The target was a helix-turn-helix domain protein from Planctomycetota.

Target sequence: MSDHLTEMPKLTEHLQTAAAAEYIGVAQNTLRKWAARGDIPMHRNPVNGYRLFKRTDLDHFLARAEIRVNG

Starting antibody Fv, with its heavy chain (HC) and light chain (LC) each numbered sequentially: VH: EVQLQQSGPELVRPGASMKISCKASGYTFTSDVMNWVKQSHGKNLEWIGLINPGNGLTSYNQKFKGKATLTVDKSSSTAYMELLSLTSEDSAVYYCARLETRDEDAYALDYWGQGTTLTVSS VL: QAVVTQESALTTSPGETVTLTCRSSTGAVTDDNYANWVQEKPDHLFTGLIGGASYRLPGVPARFSGSLIGDKAALTITGAQTEDEAIYFCALMYGDQNVFGGGTKLTVL

All structures and changes in binding were computed, and none was checked by measurement.

## Variant 1: HC 50 and 107

Owing to asparagine in place of HC Leu50 and threonine in place of HC Tyr107, the complex was predicted to weaken greatly. Leu50 had rested against target Val47, while Tyr107 had packed against target Tyr50 and hydrogen-bonded to the Gly49 backbone. The variant could not be placed reliably, but smaller polar side chains probably covered this patch poorly.

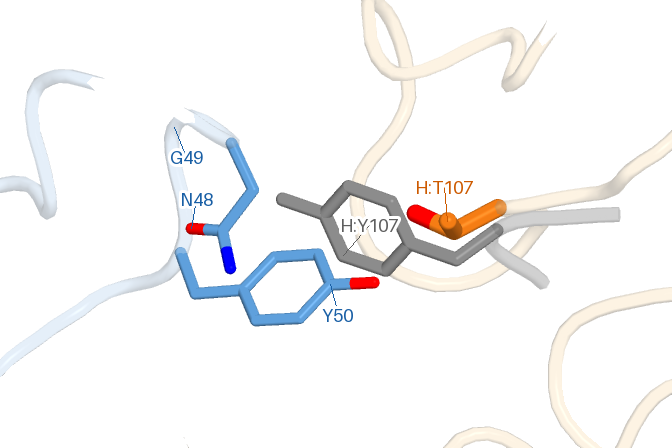
Threonine (orange) in place of HC Tyr107 (gray) is shown with target Asn48, Gly49 and Tyr50 (blue). In every panel, a dashed line is a polar contact in that particular model; a bond that most other predictions lack is treated as absent in the text.

## Variant 2: HC 57 and LC 31

Given proline in place of HC Leu57 and glutamate in place of LC Asp31, the antibody was expected to bind worse. Leu57 had covered target Pro46 and Val47, and Asp31 had hydrogen-bonded to target Gln28. The new contacts were uncertain, though proline has less reach than leucine and may have strained the loop.

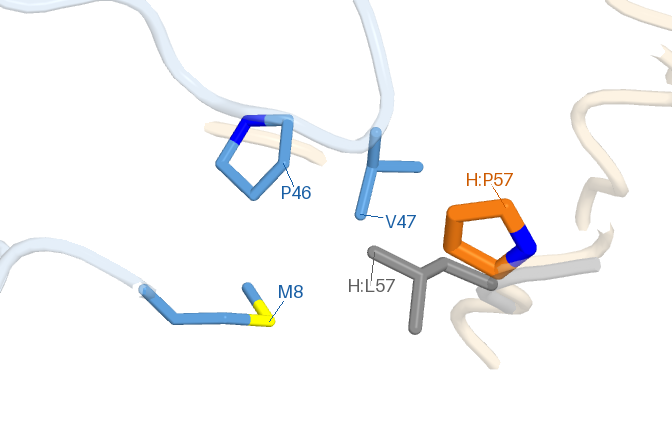
Proline in place of HC Leu57 appears with target Met8, Pro46 and Val47.

## Variant 3: HC 52 and 55

Once leucine stood in place of HC Asn52 and tyrosine in place of HC Asn55, the modelled grip was far looser than that of the incumbent, the best design so far. Both asparagines had hydrogen-bonded to the target backbone at Pro46, and Asn52 also at Val47. No dependable structure emerged, but leucine's side chain cannot make such bonds, and tyrosine was perhaps too long.

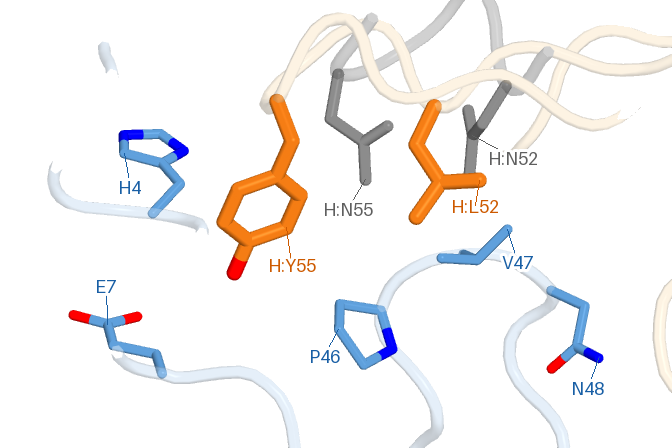
HC Leu52 and Tyr55, replacing asparagines, appear with target His4, Glu7, Pro46, Val47 and Asn48.

## Variant 4: HC 52 and LC 32

The interaction made with lysine in place of HC Asn52 and serine in place of LC Asp32 lost much of its predicted strength. Asp32 had engaged target Gln16 and hydrogen-bonded to the backbone of Thr17, Ala18 and Ala19. With the complex unresolved, one inference was that neither long lysine nor short serine reproduced the original bonds to the target backbone.

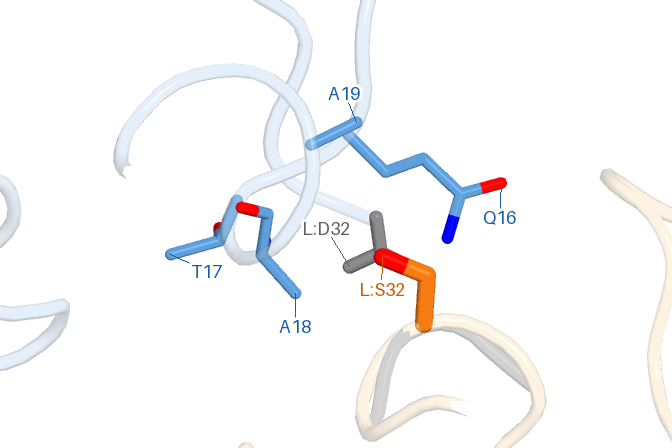
Serine in place of LC Asp32 is overlaid on the earlier pose, with target Gln16 through Ala19.

## Variant 5: HC 50 and LC 30

With serine in place of HC Leu50 and isoleucine in place of LC Thr30, the computed complex weakened sharply. Its geometry was uncertain. Thr30 had made no lasting contact, so the likelier cause was the loss of leucine's nonpolar surface against target Val47.

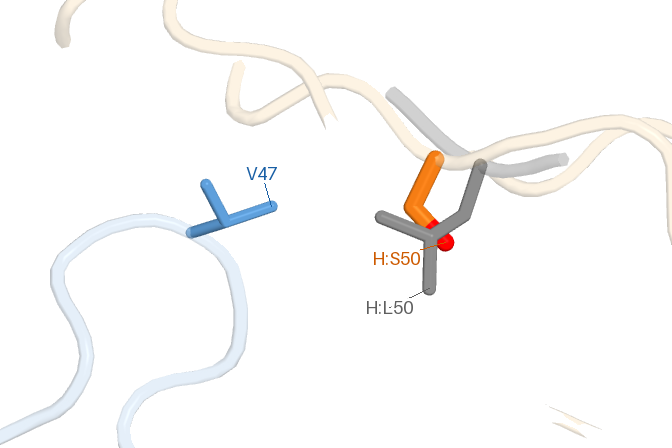
Serine in place of HC Leu50 appears with target Val47.

## Variant 6: HC 59 and 107

Given alanine in place of HC Ser59 and glutamate in place of HC Tyr107, the antibody was predicted to bind worse. Ser59 had only grazed target Val47. No trustworthy arrangement was found, but glutamate was probably a poor substitute for a ring against target Tyr50.

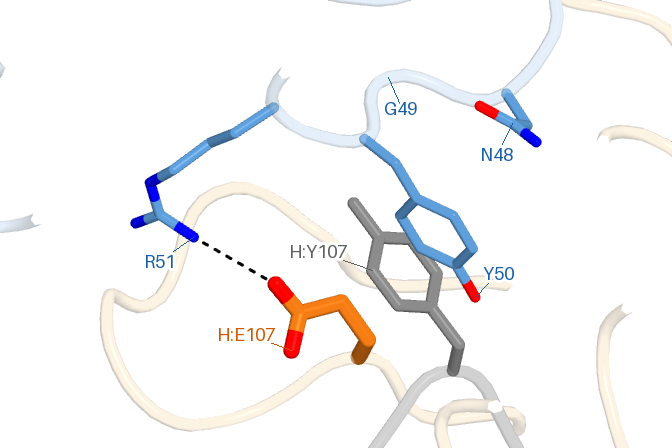
Glutamate in place of HC Tyr107 appears with target Asn48 through Arg51.

## Variant 7: LC 32 and 96

Once glutamate stood in place of both LC Asp32 and LC Asp96, the predicted grip tightened, and this variant displaced the starting design as incumbent. Asp96 had merely brushed the target, whereas Glu96, a carbon longer, hydrogen-bonded to target Asn45 and packed against Val47. Glu32 bonded to target Gln16 and the Ala19 backbone but gave up the bonds to Thr17 and Ala18.

Elsewhere, HC Val33 met target Asn48, and the backbones of HC Thr101 and Arg102 bonded to target Arg44 and Arg51. Losses included the salt bridge from HC Glu104 to Arg44. The extra reach at LC 96 plausibly helped, though neither replacement was tested alone.

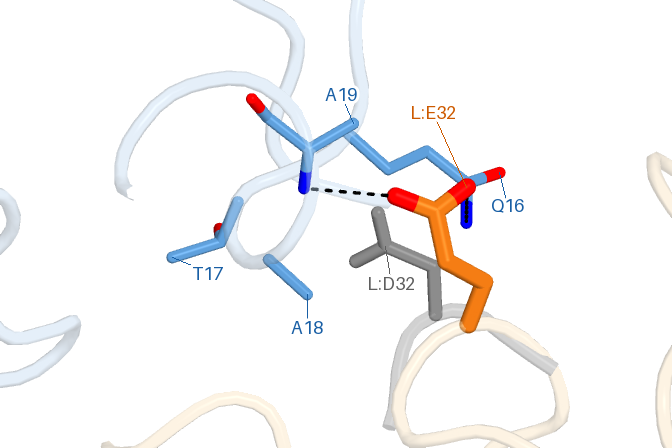
Glutamate in place of LC Asp32 appears with target Gln16 through Ala19.

## Variant 8: HC 57 and 105

The interaction made with tyrosine in place of HC Leu57 and glycine in place of HC Asp105 fell far below the incumbent's in computed strength. Asp105 had hydrogen-bonded to target Thr17 and formed salt bridges with Arg32 and Arg51, which glycine cannot do. Tyrosine may also have crowded target Pro46 and Val47, although the structure remained unsettled.

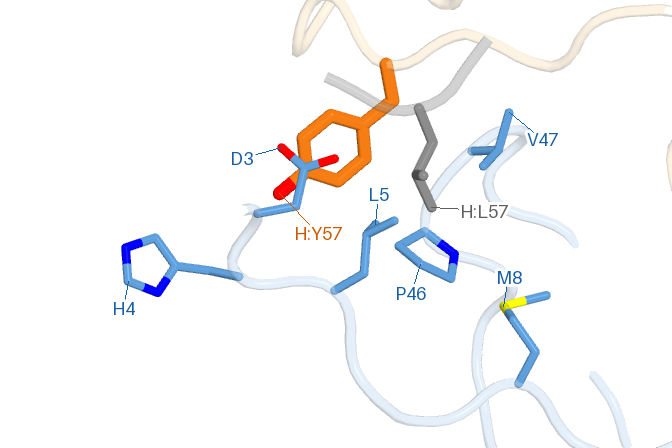
Tyrosine in place of HC Leu57 appears with target residues including Met8, Pro46 and Val47.

## Variant 9: HC 102 and LC 97

Owing to glycine in place of HC Arg102 and histidine in place of LC Gln97, the modelled complex weakened. The Arg102 backbone had hydrogen-bonded to target Arg44 and Arg51, whereas glycine only skimmed Arg44. LC 97 had no consistent contact in either form. Glycine's flexibility may have let the loop drift from its bonding position.

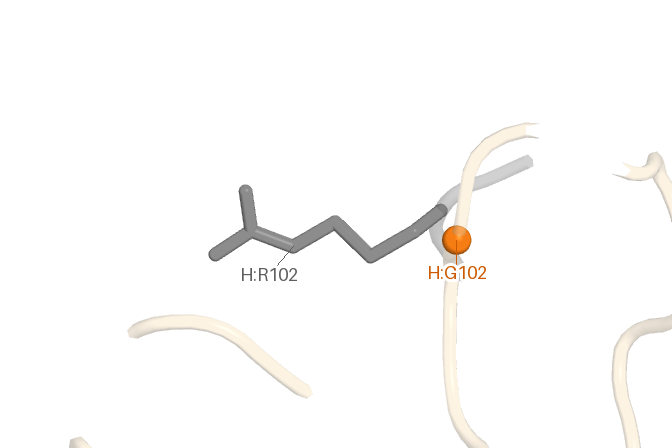
Glycine in place of HC Arg102 is shown, with no target residue near enough to draw.

## Variant 10: LC 31 and 32

Given phenylalanine in place of LC Asp31 and aspartate in place of LC Glu32, the antibody was expected to bind better, and it became the incumbent. The restored Asp32 again bonded to the target backbone from Thr17 to Ala19, suggesting that the shorter acid fitted this helical segment more closely. Phe31 traded the hydrogen bond to target Gln28 for light contact with Ala18 and Gln28. The retained LC Glu96 also settled against target Asn45. The two replacements' shares could not be separated.

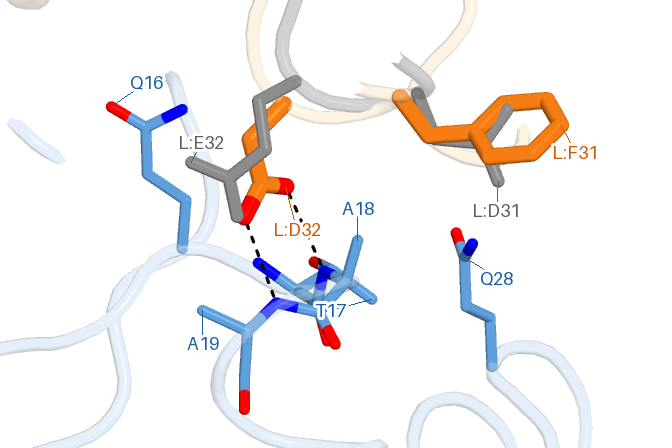
The new LC Phe31 and Asp32 appear with target Gln16 through Ala19 and Gln28.

## Variant 11: LC 93 and 96

Once asparagine stood in place of LC Met93 and threonine in place of LC Glu96, the predicted grip loosened greatly. Asn93 kept methionine's packing against target Tyr50 and even added a hydrogen bond, but Thr96 lost the bond to target Asn45 and the packing against Val47. LC Tyr34 also lost its bond to target Gln16. The new bond apparently did not repay these losses.

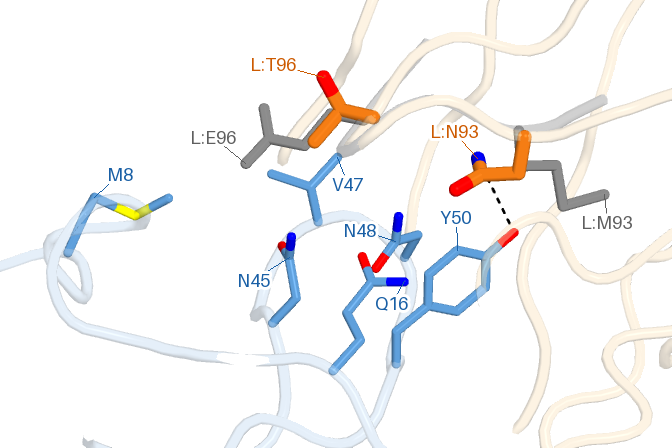
The new LC Asn93 and Thr96 appear with target Met8, Gln16, Asn45, Val47, Asn48 and Tyr50.

## Variant 12: HC 59 and 107

The interaction made with asparagine in place of HC Ser59 and arginine in place of HC Tyr107 lost much of its modelled strength. Ser59 had been marginal, while Tyr107 had lain against target Tyr50 and bonded to the Arg51 backbone. The new contacts could not be established, but a positive charge probably sat badly near target Arg44 and Arg51.

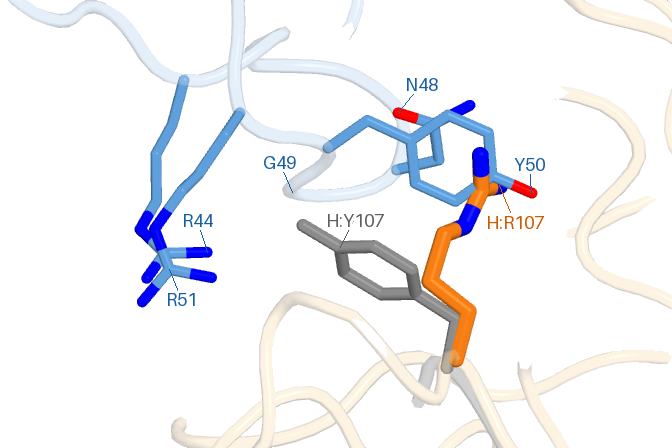
Arginine in place of HC Tyr107 is overlaid on the earlier pose, with target Arg44 and Asn48 through Arg51.

## Variant 13: HC 101 and LC 96

With leucine in place of HC Thr101 and threonine in place of LC Glu96, the complex was predicted to hold about as before, so the incumbent stayed. Position 101 exchanged a backbone bond to target Arg44 for packing against Gly49. Thr96 lost the bond to target Asn45 but still lay against Val47. Either leucine offset that loss, or replacing LC Met93 had done much of the damage in variant 11.

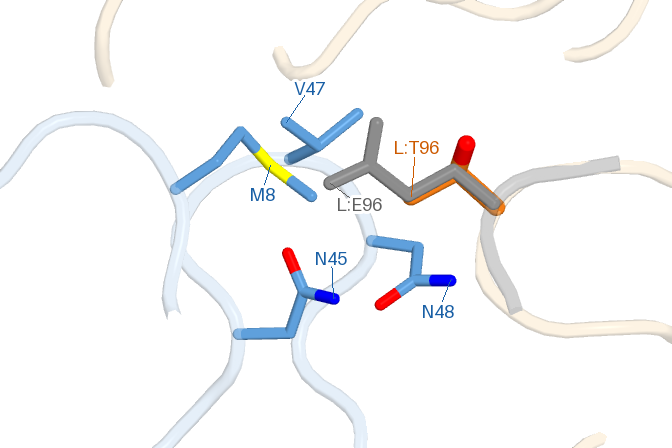
Threonine in place of LC Glu96 appears with target Met8, Asn45, Val47 and Asn48.

## Variant 14: HC 105 and LC 96

Given glutamine in place of HC Asp105 and leucine in place of LC Glu96, the antibody was expected to bind far worse. It found no clear position on the target. Neutral glutamine cannot form salt bridges with target Arg32 and Arg51, nor can leucine's side chain hydrogen-bond to Asn45, so either loss may have mattered.

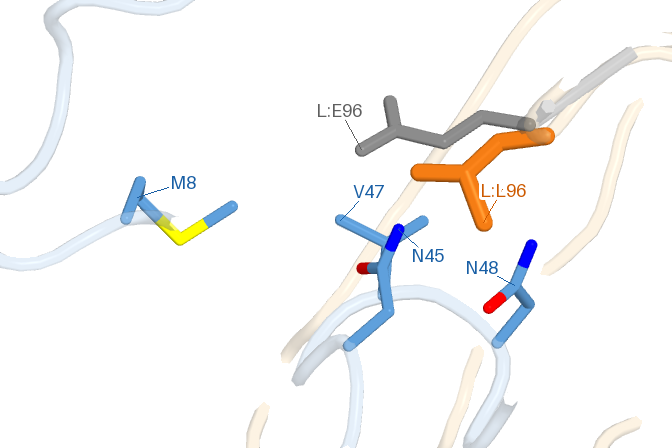
Leucine in place of LC Glu96 is overlaid on the earlier pose, with target Met8, Asn45, Val47 and Asn48.

## Variant 15: HC 55 and 104

Once threonine stood in place of HC Asn55 and aspartate in place of HC Glu104, the computed grip tightened, and both replacements entered the incumbent. Thr55 kept the hydrogen bond to the target Pro46 backbone and added packing there, plausibly through its methyl group. Asp104, like the glutamate, only brushed target Arg32 and Arg51, which explained little. Elsewhere, HC Tyr107 gained a bond to target Arg44, and LC Glu96 reached target Leu11.

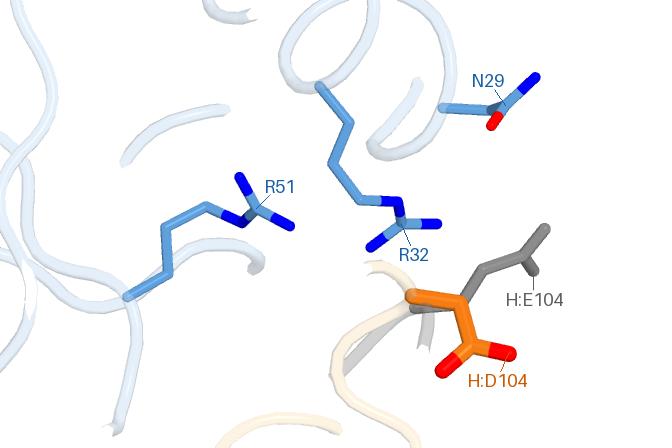
Aspartate in place of HC Glu104 appears with target Asn29, Arg32 and Arg51.

## Variant 16: HC 101 and 104

The interaction made with aspartate in place of HC Thr101 and tyrosine in place of HC Asp104 roughly kept its predicted strength, and the incumbent stood. Both old residues had made only glancing contact. Asp101 formed a salt bridge with target Arg44, while Tyr104 packed against target Asn29 and Arg32 and bonded to the latter through its backbone. The cost of shedding water may have cancelled these gains.

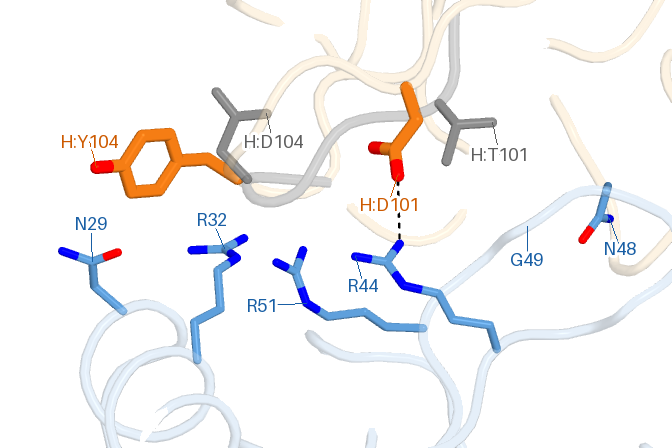
The new HC Asp101 and Tyr104 appear with target Asn29, Arg32, Arg44, Asn48, Gly49 and Arg51.

## Variant 17: HC 107 and LC 34

Owing to glycine in place of HC Tyr107 and serine in place of LC Tyr34, the modelled complex weakened greatly. Both rings had packed against target Tyr50. The new residues hydrogen-bonded to it, and serine still packed there, but the tyrosines' bonds to target Gln16, Arg44 and Arg51 vanished. Small residues apparently could not match the rings' surface and reach.

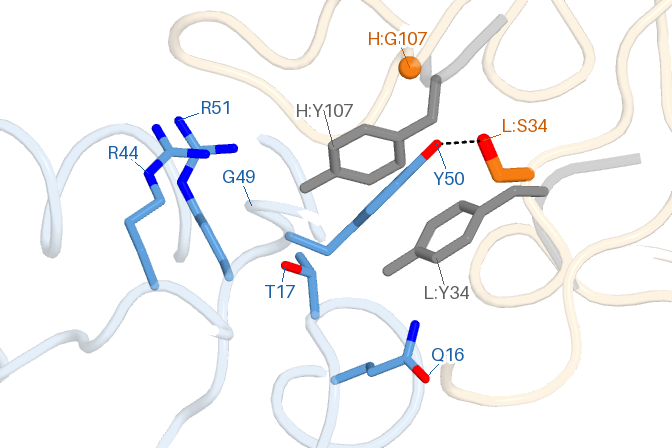
HC Gly107 and LC Ser34, replacing tyrosines, appear with target Gln16, Thr17, Arg44, Gly49, Tyr50 and Arg51.

## What the predictions favored

Variant 15 was the best overall and was predicted to bind far better than the start. It carried HC Thr55 and Asp104 and LC Phe31 and Glu96, with LC Asp32 restored.

Final sequence: VH: EVQLQQSGPELVRPGASMKISCKASGYTFTSDVMNWVKQSHGKNLEWIGLINPGTGLTSYNQKFKGKATLTVDKSSSTAYMELLSLTSEDSAVYYCARLETRDDDAYALDYWGQGTTLTVSS VL: QAVVTQESALTTSPGETVTLTCRSSTGAVTFDNYANWVQEKPDHLFTGLIGGASYRLPGVPARFSGSLIGDKAALTITGAQTEDEAIYFCALMYGEQNVFGGGTKLTVL

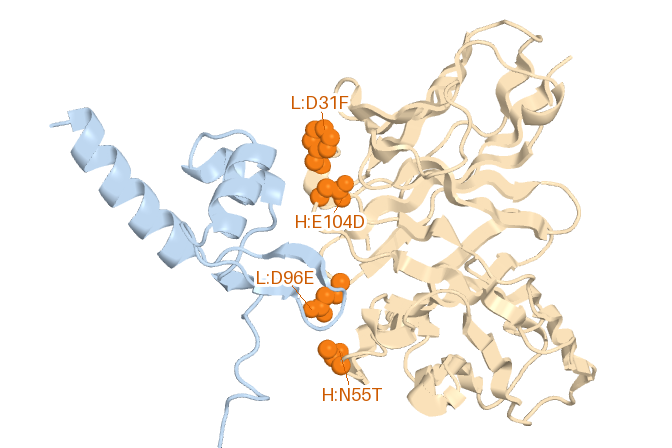
The final complex shows the target in pale blue, the antibody in pale orange and the changed side chains as orange spheres.

Because replacements came in pairs, preferences at single positions remained inferences. The predictions favored nonpolar cover for target Pro46 and Val47 from HC Leu50 and Leu57, and large side chains around target Tyr50 from HC Tyr107, LC Tyr34 and LC Met93. They favored compact hydrogen-bonding residues against the target backbone at HC Asn52, HC Thr55 and LC Asp32. Acids suited HC 105, facing target Arg32 and Arg51, and LC 96, where glutamate reached target Asn45. HC 101 and 104 appeared more tolerant.

The predictions argued against making the leucines polar, shrinking the tyrosines, charging HC 107, neutralizing HC 105 or putting glycine at contacting positions in that loop. Extra contacts alone did not ensure a predicted gain.